# Side-chain substitutions in a minibinder against a DUF6547 family protein

The target is a DUF6547 family protein from Xanthomonadales.

Target sequence: MAGKACHAFASTTRFGLTQALGLMSGNLAYKAIIDQLADETRLYSALAKRAADNSPFHAESGHAAFNSLLGSLTAEQRALLSETLLQERRGAIHDALAVLSWWVDCRDLGLTVNGQPIAVDLSGMGLHGDYVGRCDGWEWPSDEA

Starting minibinder sequence: MSPREKALRKFKKFAERAGERYGLEELAPEIFDVIEKMTPEELHEEFVELVRYVLYGLNVEAFFERLKKR

Folding the sequences together gives this model.
Amino acid sequence: MAGKACHAFASTTRFGLTQALGLMSGNLAYKAIIDQLADETRLYSALAKRAADNSPFHAESGHAAFNSLLGSLTAEQRALLSETLLQERRGAIHDALAVLSWWVDCRDLGLTVNGQPIAVDLSGMGLHGDYVGRCDGWEWPSDEA
Amino acid sequence: MSPREKALRKFKKFAERAGERYGLEELAPEIFDVIEKMTPEELHEEFVELVRYVLYGLNVEAFFERLKKR
Repeated sequence: MAGKACHAFASTTRFGLTQALGLMSGNLAYKAIIDQLADETRLYSALAKRAADNSPFHAESGHAAFNSLLGSLTAEQRALLSETLLQERRGAIHDALAVLSWWVDCRDLGLTVNGQPIAVDLSGMGLHGDYVGRCDGWEWPSDEA
Repeated sequence: MSPREKALRKFKKFAERAGERYGLEELAPEIFDVIEKMTPEELHEEFVELVRYVLYGLNVEAFFERLKKR
């Protein structure tokens, strides 16, 4: 073992070296989850992408209204629809996180990764506060704060 | 910490961050006396609304002014 790669994290104990090699810290996992939600809101909105691309669903009865709507709109109107759908998707994620944040506060809901508890309130603003802050470009607080 | 204390702390912290971010540093703390008297349910509901104002780009200053009048 030529390198000292094990100093990447705060701990240098033998136990800490093992965790650095195989697991994220609970604070890093929490940040990663919130950041992934903020990034994936934009990336995985199938309806918004179809609106922007003028790409109707296959001719199935469950999507006929959406397909008809797309056919009736201009390109500018489809872009506005796409933006609206992305904003509604962000709102749905926020509302779900607000429910979970209430359960964290009032019912002791916790989260685990690989059986280990992780943070559920890193910046003091709860799940939905952190999510919306990240969507709006607010930086994570300094670890030394 | 009690559920009420957790909800209050979150509300204050987010309001401070929003105040700093949007140039409302003097106004944001003025709601603290009002929210100190809220139940946990009221704190949660009003905090959800504040976070929505930020999410949707609504007028955060108007939210703070309305809340001061409670």

All structures and outcomes here are computed predictions, and none has been measured in a laboratory.

## 1. Y56N

Y56N is predicted to strengthen binding. Tyr56, on the binder's third helix, rests against target Gln87, whereas the smaller Asn56 forms a hydrogen bond with it. Amides pair readily with each other, so this bond may contribute, although removing the tyrosine could also matter. The variant becomes the working design.

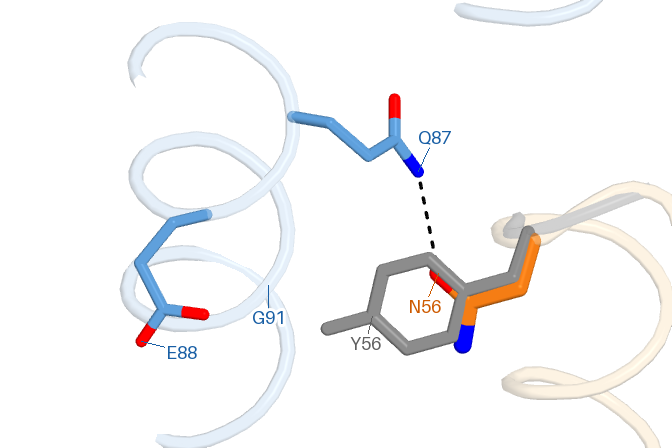
Y56N near target Gln87, Glu88 and Gly91, with the old side chain in gray, the new one in orange and target residues in blue. Throughout, dashed lines are the polar contacts of just the one model drawn; only those that persist from model to model count as bonds in the text.

## 2. F14L

With F14L, predicted affinity decreases sharply. Phe14, on the binder's first helix, packs against target Met125, Gly129 and Trp138, but the leucine variant cannot be placed on the target with confidence. Hydrophobicity alone seems insufficient at a site that may need a broad, flat ring. Phe14 stays.

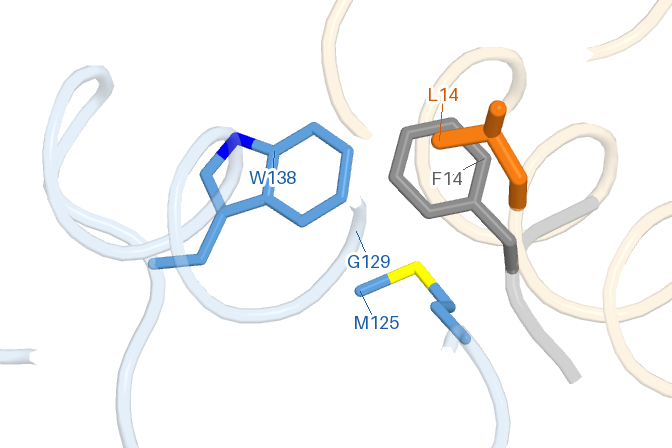
F14L with target Met125, Gly129 and Trp138.

## 3. F47H

F47H is computed to be unfavorable. Phe47, on the third helix, lies against target His128, while His47 only grazes that residue and Met125. Elsewhere, binder Lys10 loses its hydrogen bond to target Ser101, though Lys10 and Pro40 gain some packing. The smaller, more polar ring probably covers this surface less well, and the substitution is dropped.

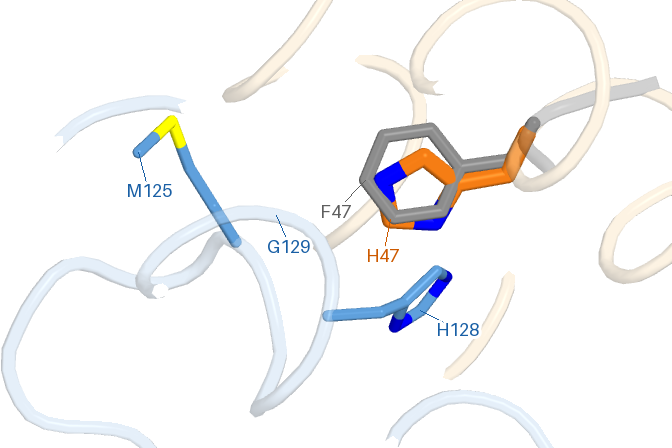
F47H beside target Met125, His128 and Gly129.

## 4. K13M

K13M is predicted to be neutral. Lys13, on the first helix, leans on the target loop at Gly124 and Met125, and methionine keeps only the Gly124 contact. Neither the positive charge nor the Met125 contact appears essential. The working design keeps lysine.

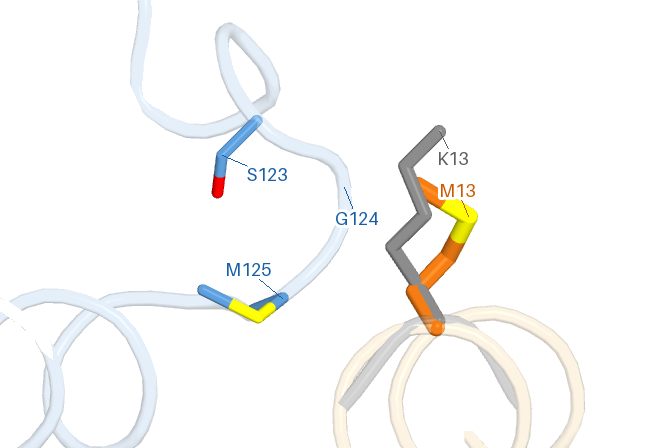
K13M next to target Ser123, Gly124 and Met125.

## 5. R17M

R17M is predicted to impair binding. Arg17, on the first helix, packs against target Met125 and Trp138 and donates a hydrogen bond to the backbone of Glu139. Methionine preserves the packing but cannot donate that bond, a plausible source of the cost in this setting. Arg17 is retained.

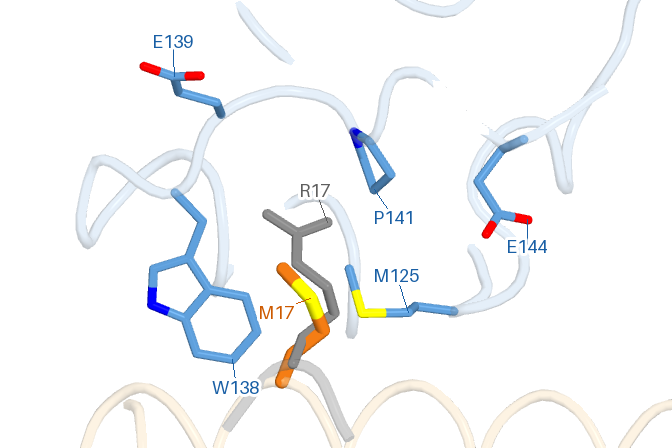
R17M with target Met125, Trp138 and Glu139.

## 6. F14Q

F14Q is predicted to be strongly deleterious. It puts a flexible, polar amide where the phenyl ring meets target Met125, Gly129 and Trp138, and no reliable bound arrangement emerges. Glutamine is presumably a poor match for this largely nonpolar patch, so the working design is unchanged.

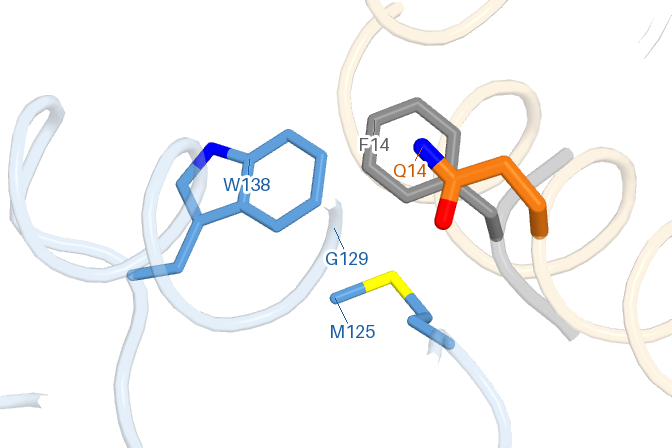
F14Q among target Met125, Gly129 and Trp138.

## 7. F14H and R52N

Together, F14H and R52N are predicted to weaken binding greatly. The pair replaces Phe14 and also Arg52, a third-helix residue that packs on target His94 and forms a salt bridge with Asp95. The resulting complex is too uncertain for its contacts to be read. The earlier results make position 14 a suspect, but the two effects cannot be separated. Neither substitution is kept.

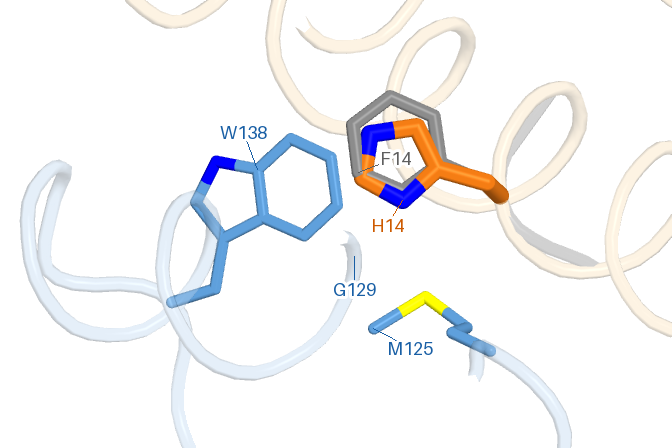
F14H with target Met125, Gly129 and Trp138, the variant being laid onto the earlier design's pose.

## 8. R21Q

R21Q leaves predicted affinity essentially unchanged. Arg21, on the first helix, hydrogen-bonds to the backbone of target Asp136 and packs against Trp138. Glutamine keeps just the packing, which suggests that the bond adds little. Arginine remains in place.

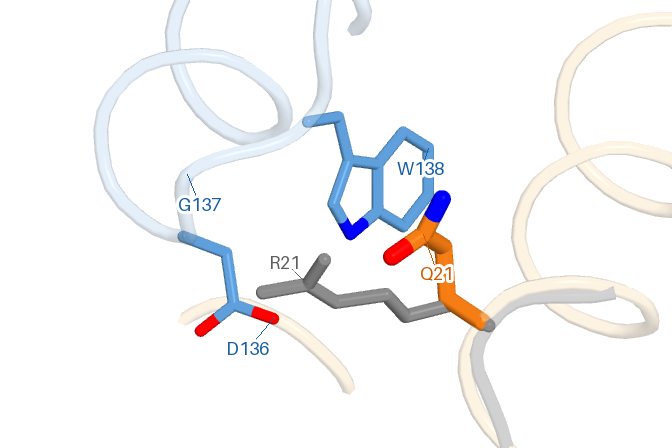
R21Q near target Asp136, Gly137 and Trp138.

## 9. V51T

V51T is computed to be favorable. Val51, on the third helix, packs against target His94, His128, Gly129 and Val132. Threonine stays against His128 and Val132 and hydrogen-bonds to His94. Binder Phe14 also gains contact with target Val132, as does binder Leu55 with Cys135.

Threonine has nearly the shape of valine, so it probably offers the histidine a polar partner without crowding the site. This variant is the new working design.

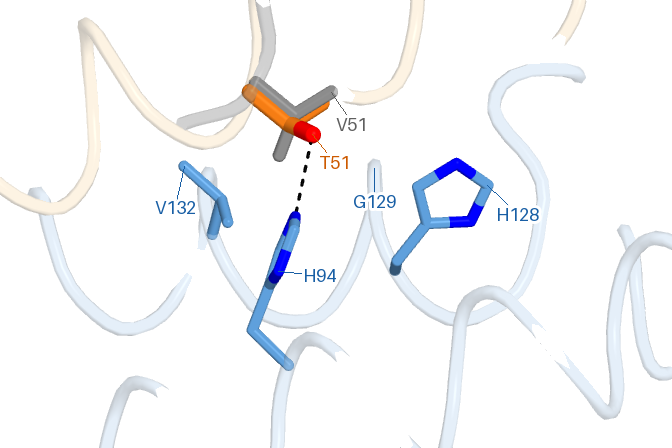
V51T surrounded by target His94, His128, Gly129 and Val132.

## 10. R9K

R9K is predicted to have little effect on binding. Arg9, on the first helix, forms a salt bridge with target Asp121, whereas lysine merely brushes Gly124. Salt bridges exposed to water often yield little net energy, which may be the case here. The substitution is not adopted.

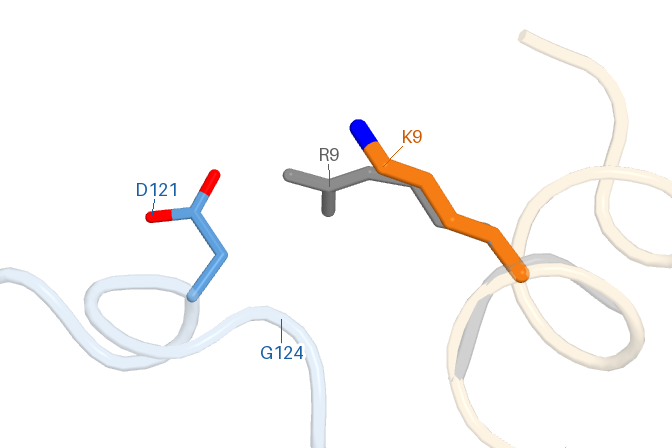
R9K with target Asp121 and Gly124.

## 11. E41L

For E41L, the computed effect is neutral. Glu41, on the third helix, rests on target Trp102, and leucine makes only glancing contact with that ring. A hydrophobic side chain is unlikely to help unless it is placed to bury surface. Glu41 stays.

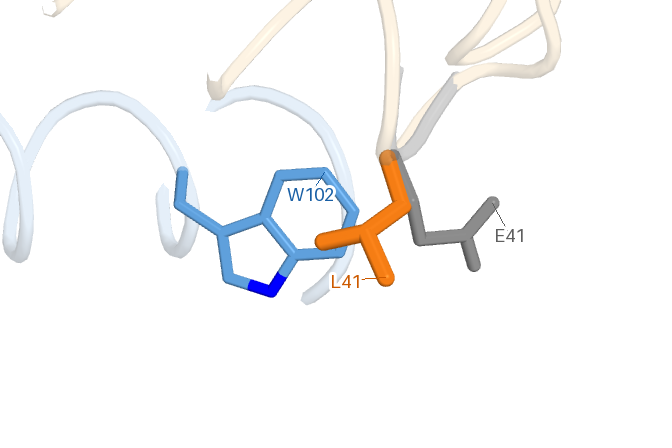
E41L beside target Trp102.

## 12. F14M and R17F

Predicted affinity decreases steeply when F14M is combined with R17F. Met14 still touches target Met125 and Trp138 but loses Gly129 and Val132. Phe17 keeps arginine's packing partners without its bond to the Glu139 backbone. Other contacts shift, with binder Ala18 leaving target Trp138 and binder Val54 leaving Asp136.

Both positions have proved sensitive on their own, so either substitution may contribute. The pair is discarded.

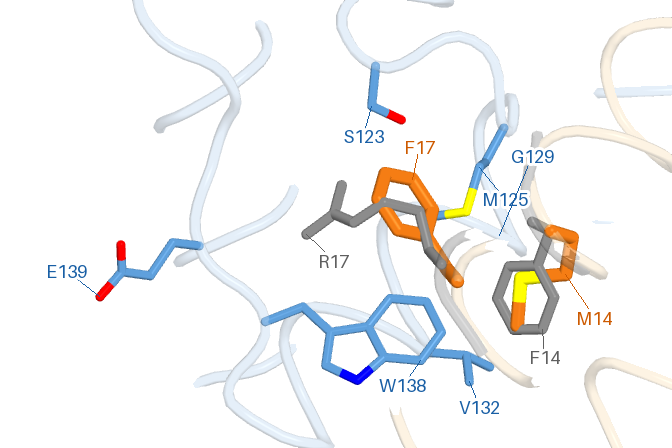
F14M and R17F with target Met125, Gly129, Val132, Trp138 and Glu139.

## 13. K10S

K10S is computed to be neither favorable nor unfavorable. Lys10, on the first helix, hydrogen-bonds to target Ser101, forms a salt bridge with Asp105 and packs on Gly124 and Met125. Serine gives up the Ser101 and Asp105 interactions but bonds to the Gly124 backbone and still touches Met125. The new bond may offset the losses, or the old ones may be worth little. Lysine is kept.

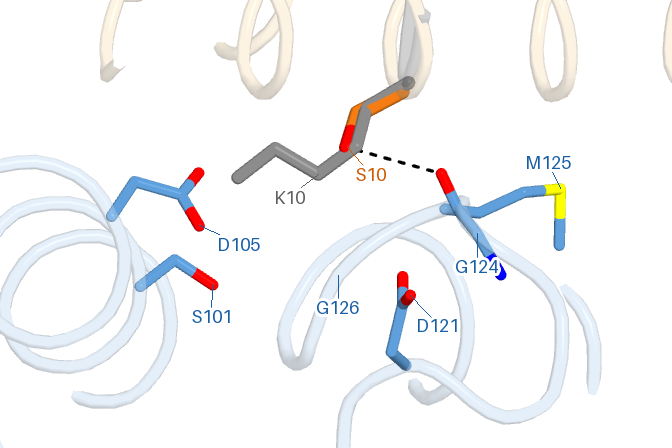
K10S near target Ser101, Asp105, Gly124 and Met125.

## 14. R21K and N56F

The combination of R21K and N56F is predicted to be neutral. Lys21 packs on target Trp138 but lacks the hydrogen bond and salt bridge that Arg21 now makes with Asp136. Phe56 replaces the hydrogen bond to target Gln87 with packing. Unless the substitutions offset each other, these polar links are dispensable, so hydrogen bonding may not fully explain the earlier gain from Y56N. Neither is carried forward.

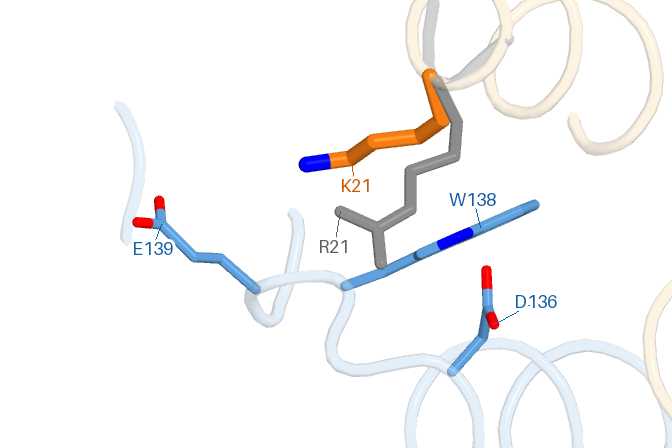
R21K with target Asp136, Trp138 and Glu139.

## 15. V54Y

V54Y makes no appreciable difference to predicted affinity. Val54, on the third helix, contacts target Val132 and Asp136. Tyrosine keeps both, reaches Trp138 and hydrogen-bonds to Asp136 and Trp138.

Meanwhile, binder Tyr22 loses its bond to Asp136, Arg17 its bond to Glu139, and Ala18 its packing on Trp138. The larger side chain seems to trade existing interactions for new ones, and valine is retained.

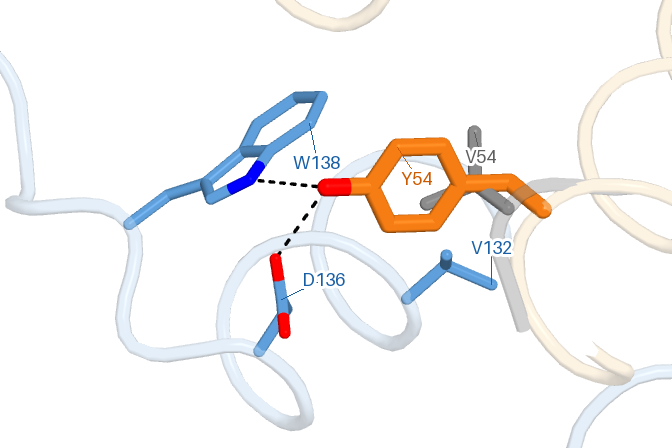
V54Y against target Val132, Asp136 and Trp138.

## 16. K6Y and K13V

K6Y with K13V is predicted to leave binding about the same. On the first helix, Tyr6 packs against target Asp105 as lysine does, and Val13 preserves the contacts with Gly124 and Met125. These positions seem to supply general surface contact with little need for charge. The working design keeps both lysines.

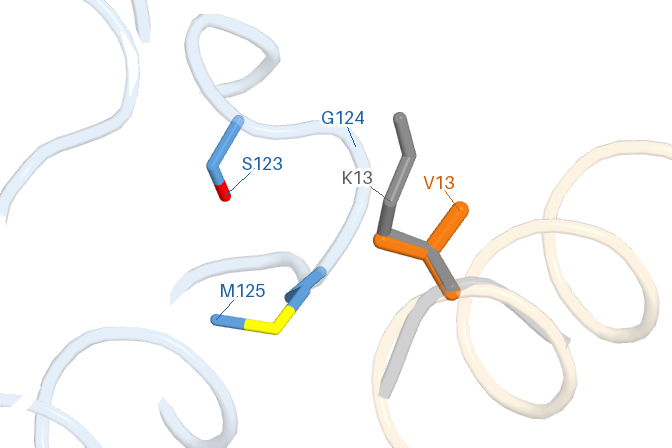
K13V beside target Ser123, Gly124 and Met125.

## 17. A7V and V48T

A7V and V48T together are predicted to improve binding. Ala7, on the first helix, has no consistent target contact, while the larger valine reaches target Asp105. Val48, on the third helix, only skims target His94, Ala98 and His128, whereas threonine packs against His128 and hydrogen-bonds to it. Binder His44 also gains a bond to the target's Ala98 backbone, while Lys10 loses its bond to Ser101.

Thr48 echoes the threonine–histidine pairing at position 51, but neither substitution is tested alone, so the credit belongs to the pair. Both enter the working design.

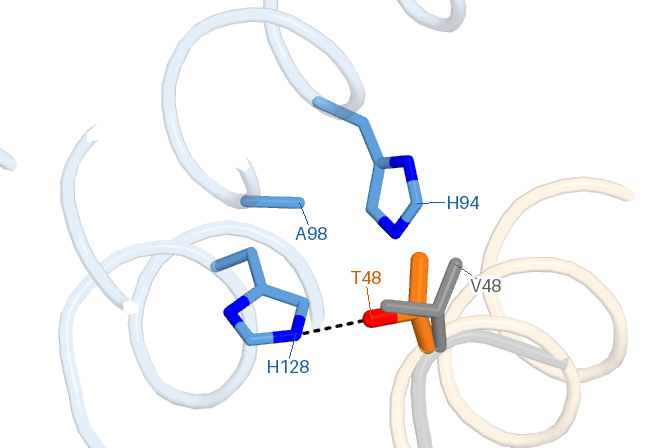
V48T with target His94, Ala98 and His128.

## 18. K13R

The predicted effect of K13R is neutral. Arginine lies against target Gly124 and Met125 just as lysine does, with no added polar bond. This agrees with the tolerance already seen at position 13, and lysine stays.

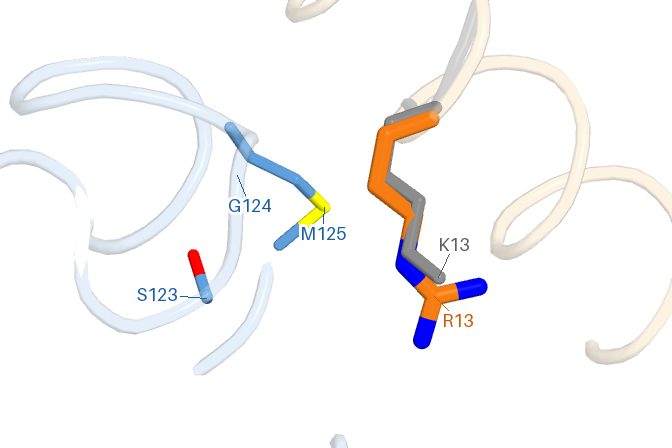
K13R near target Ser123, Gly124 and Met125.

## 19. R17M and T51N

With R17M and T51N, predicted affinity barely moves. Met17 again packs on target Met125 and Trp138 without bonding to Glu139. Asn51 touches target His94, His128 and Val132, exchanging the hydrogen bond to His94 for one to the Gly129 backbone. Binder Arg52 loses its packing on His94.

R17M alone is computed to be unfavorable in an earlier design, so either Asn51 compensates or the intervening substitutions make Arg17 less important. The contacts do not settle which. The pair is not adopted.

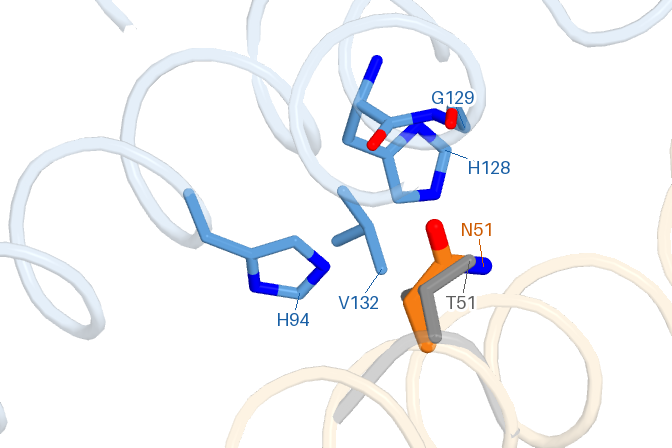
T51N among target His94, His128, Gly129 and Val132.

## The final design

The best design overall is variant 17, which carries A7V, V48T, V51T and Y56N. It is predicted to bind far more strongly than the starting design, and its interface is modelled with confidence.

Final sequence: MSPREKVLRKFKKFAERAGERYGLEELAPEIFDVIEKMTPEELHEEFTELTRYVLNGLNVEAFFERLKKR

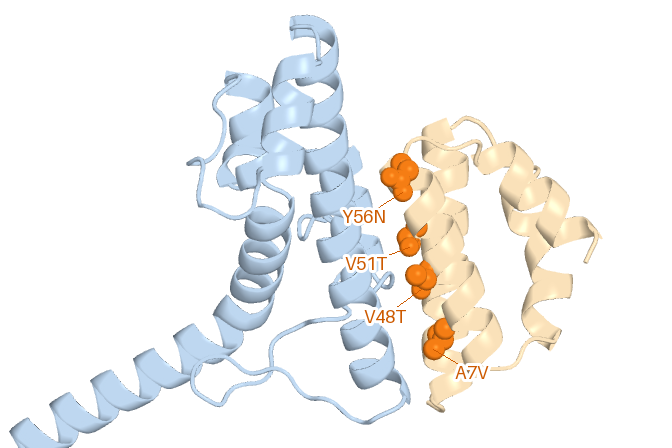
The whole final complex, with the target in pale blue, the binder in pale orange and side chains that differ from the start as orange spheres.

## What this target wants from a binder

On the binder's first helix, the predictions favor phenylalanine at position 14, against target Met125, Gly129, Val132 and Trp138. Every variant that replaces it is predicted to weaken binding greatly. Arginine is the safer choice at position 17, where it combines packing with a bond to the target's Glu139 backbone.

On the third helix, they favor phenylalanine over histidine at position 47, and small polar side chains facing the target's histidines. Thr51 pairs with target His94, and Thr48 with His128, although Thr48 is supported only in company with Val7. Asparagine is preferred to tyrosine at position 56, opposite target Gln87, though its hydrogen bond may be optional.

Binder positions 6, 9, 10, 13, 21, 41 and 54 tolerate the substitutions tried, with no predicted gain. The predictions argue against disturbing the phenylalanines at 14 and 47, and give little reason to add hydrophobic groups that hardly reach the target or bulk that displaces existing contacts.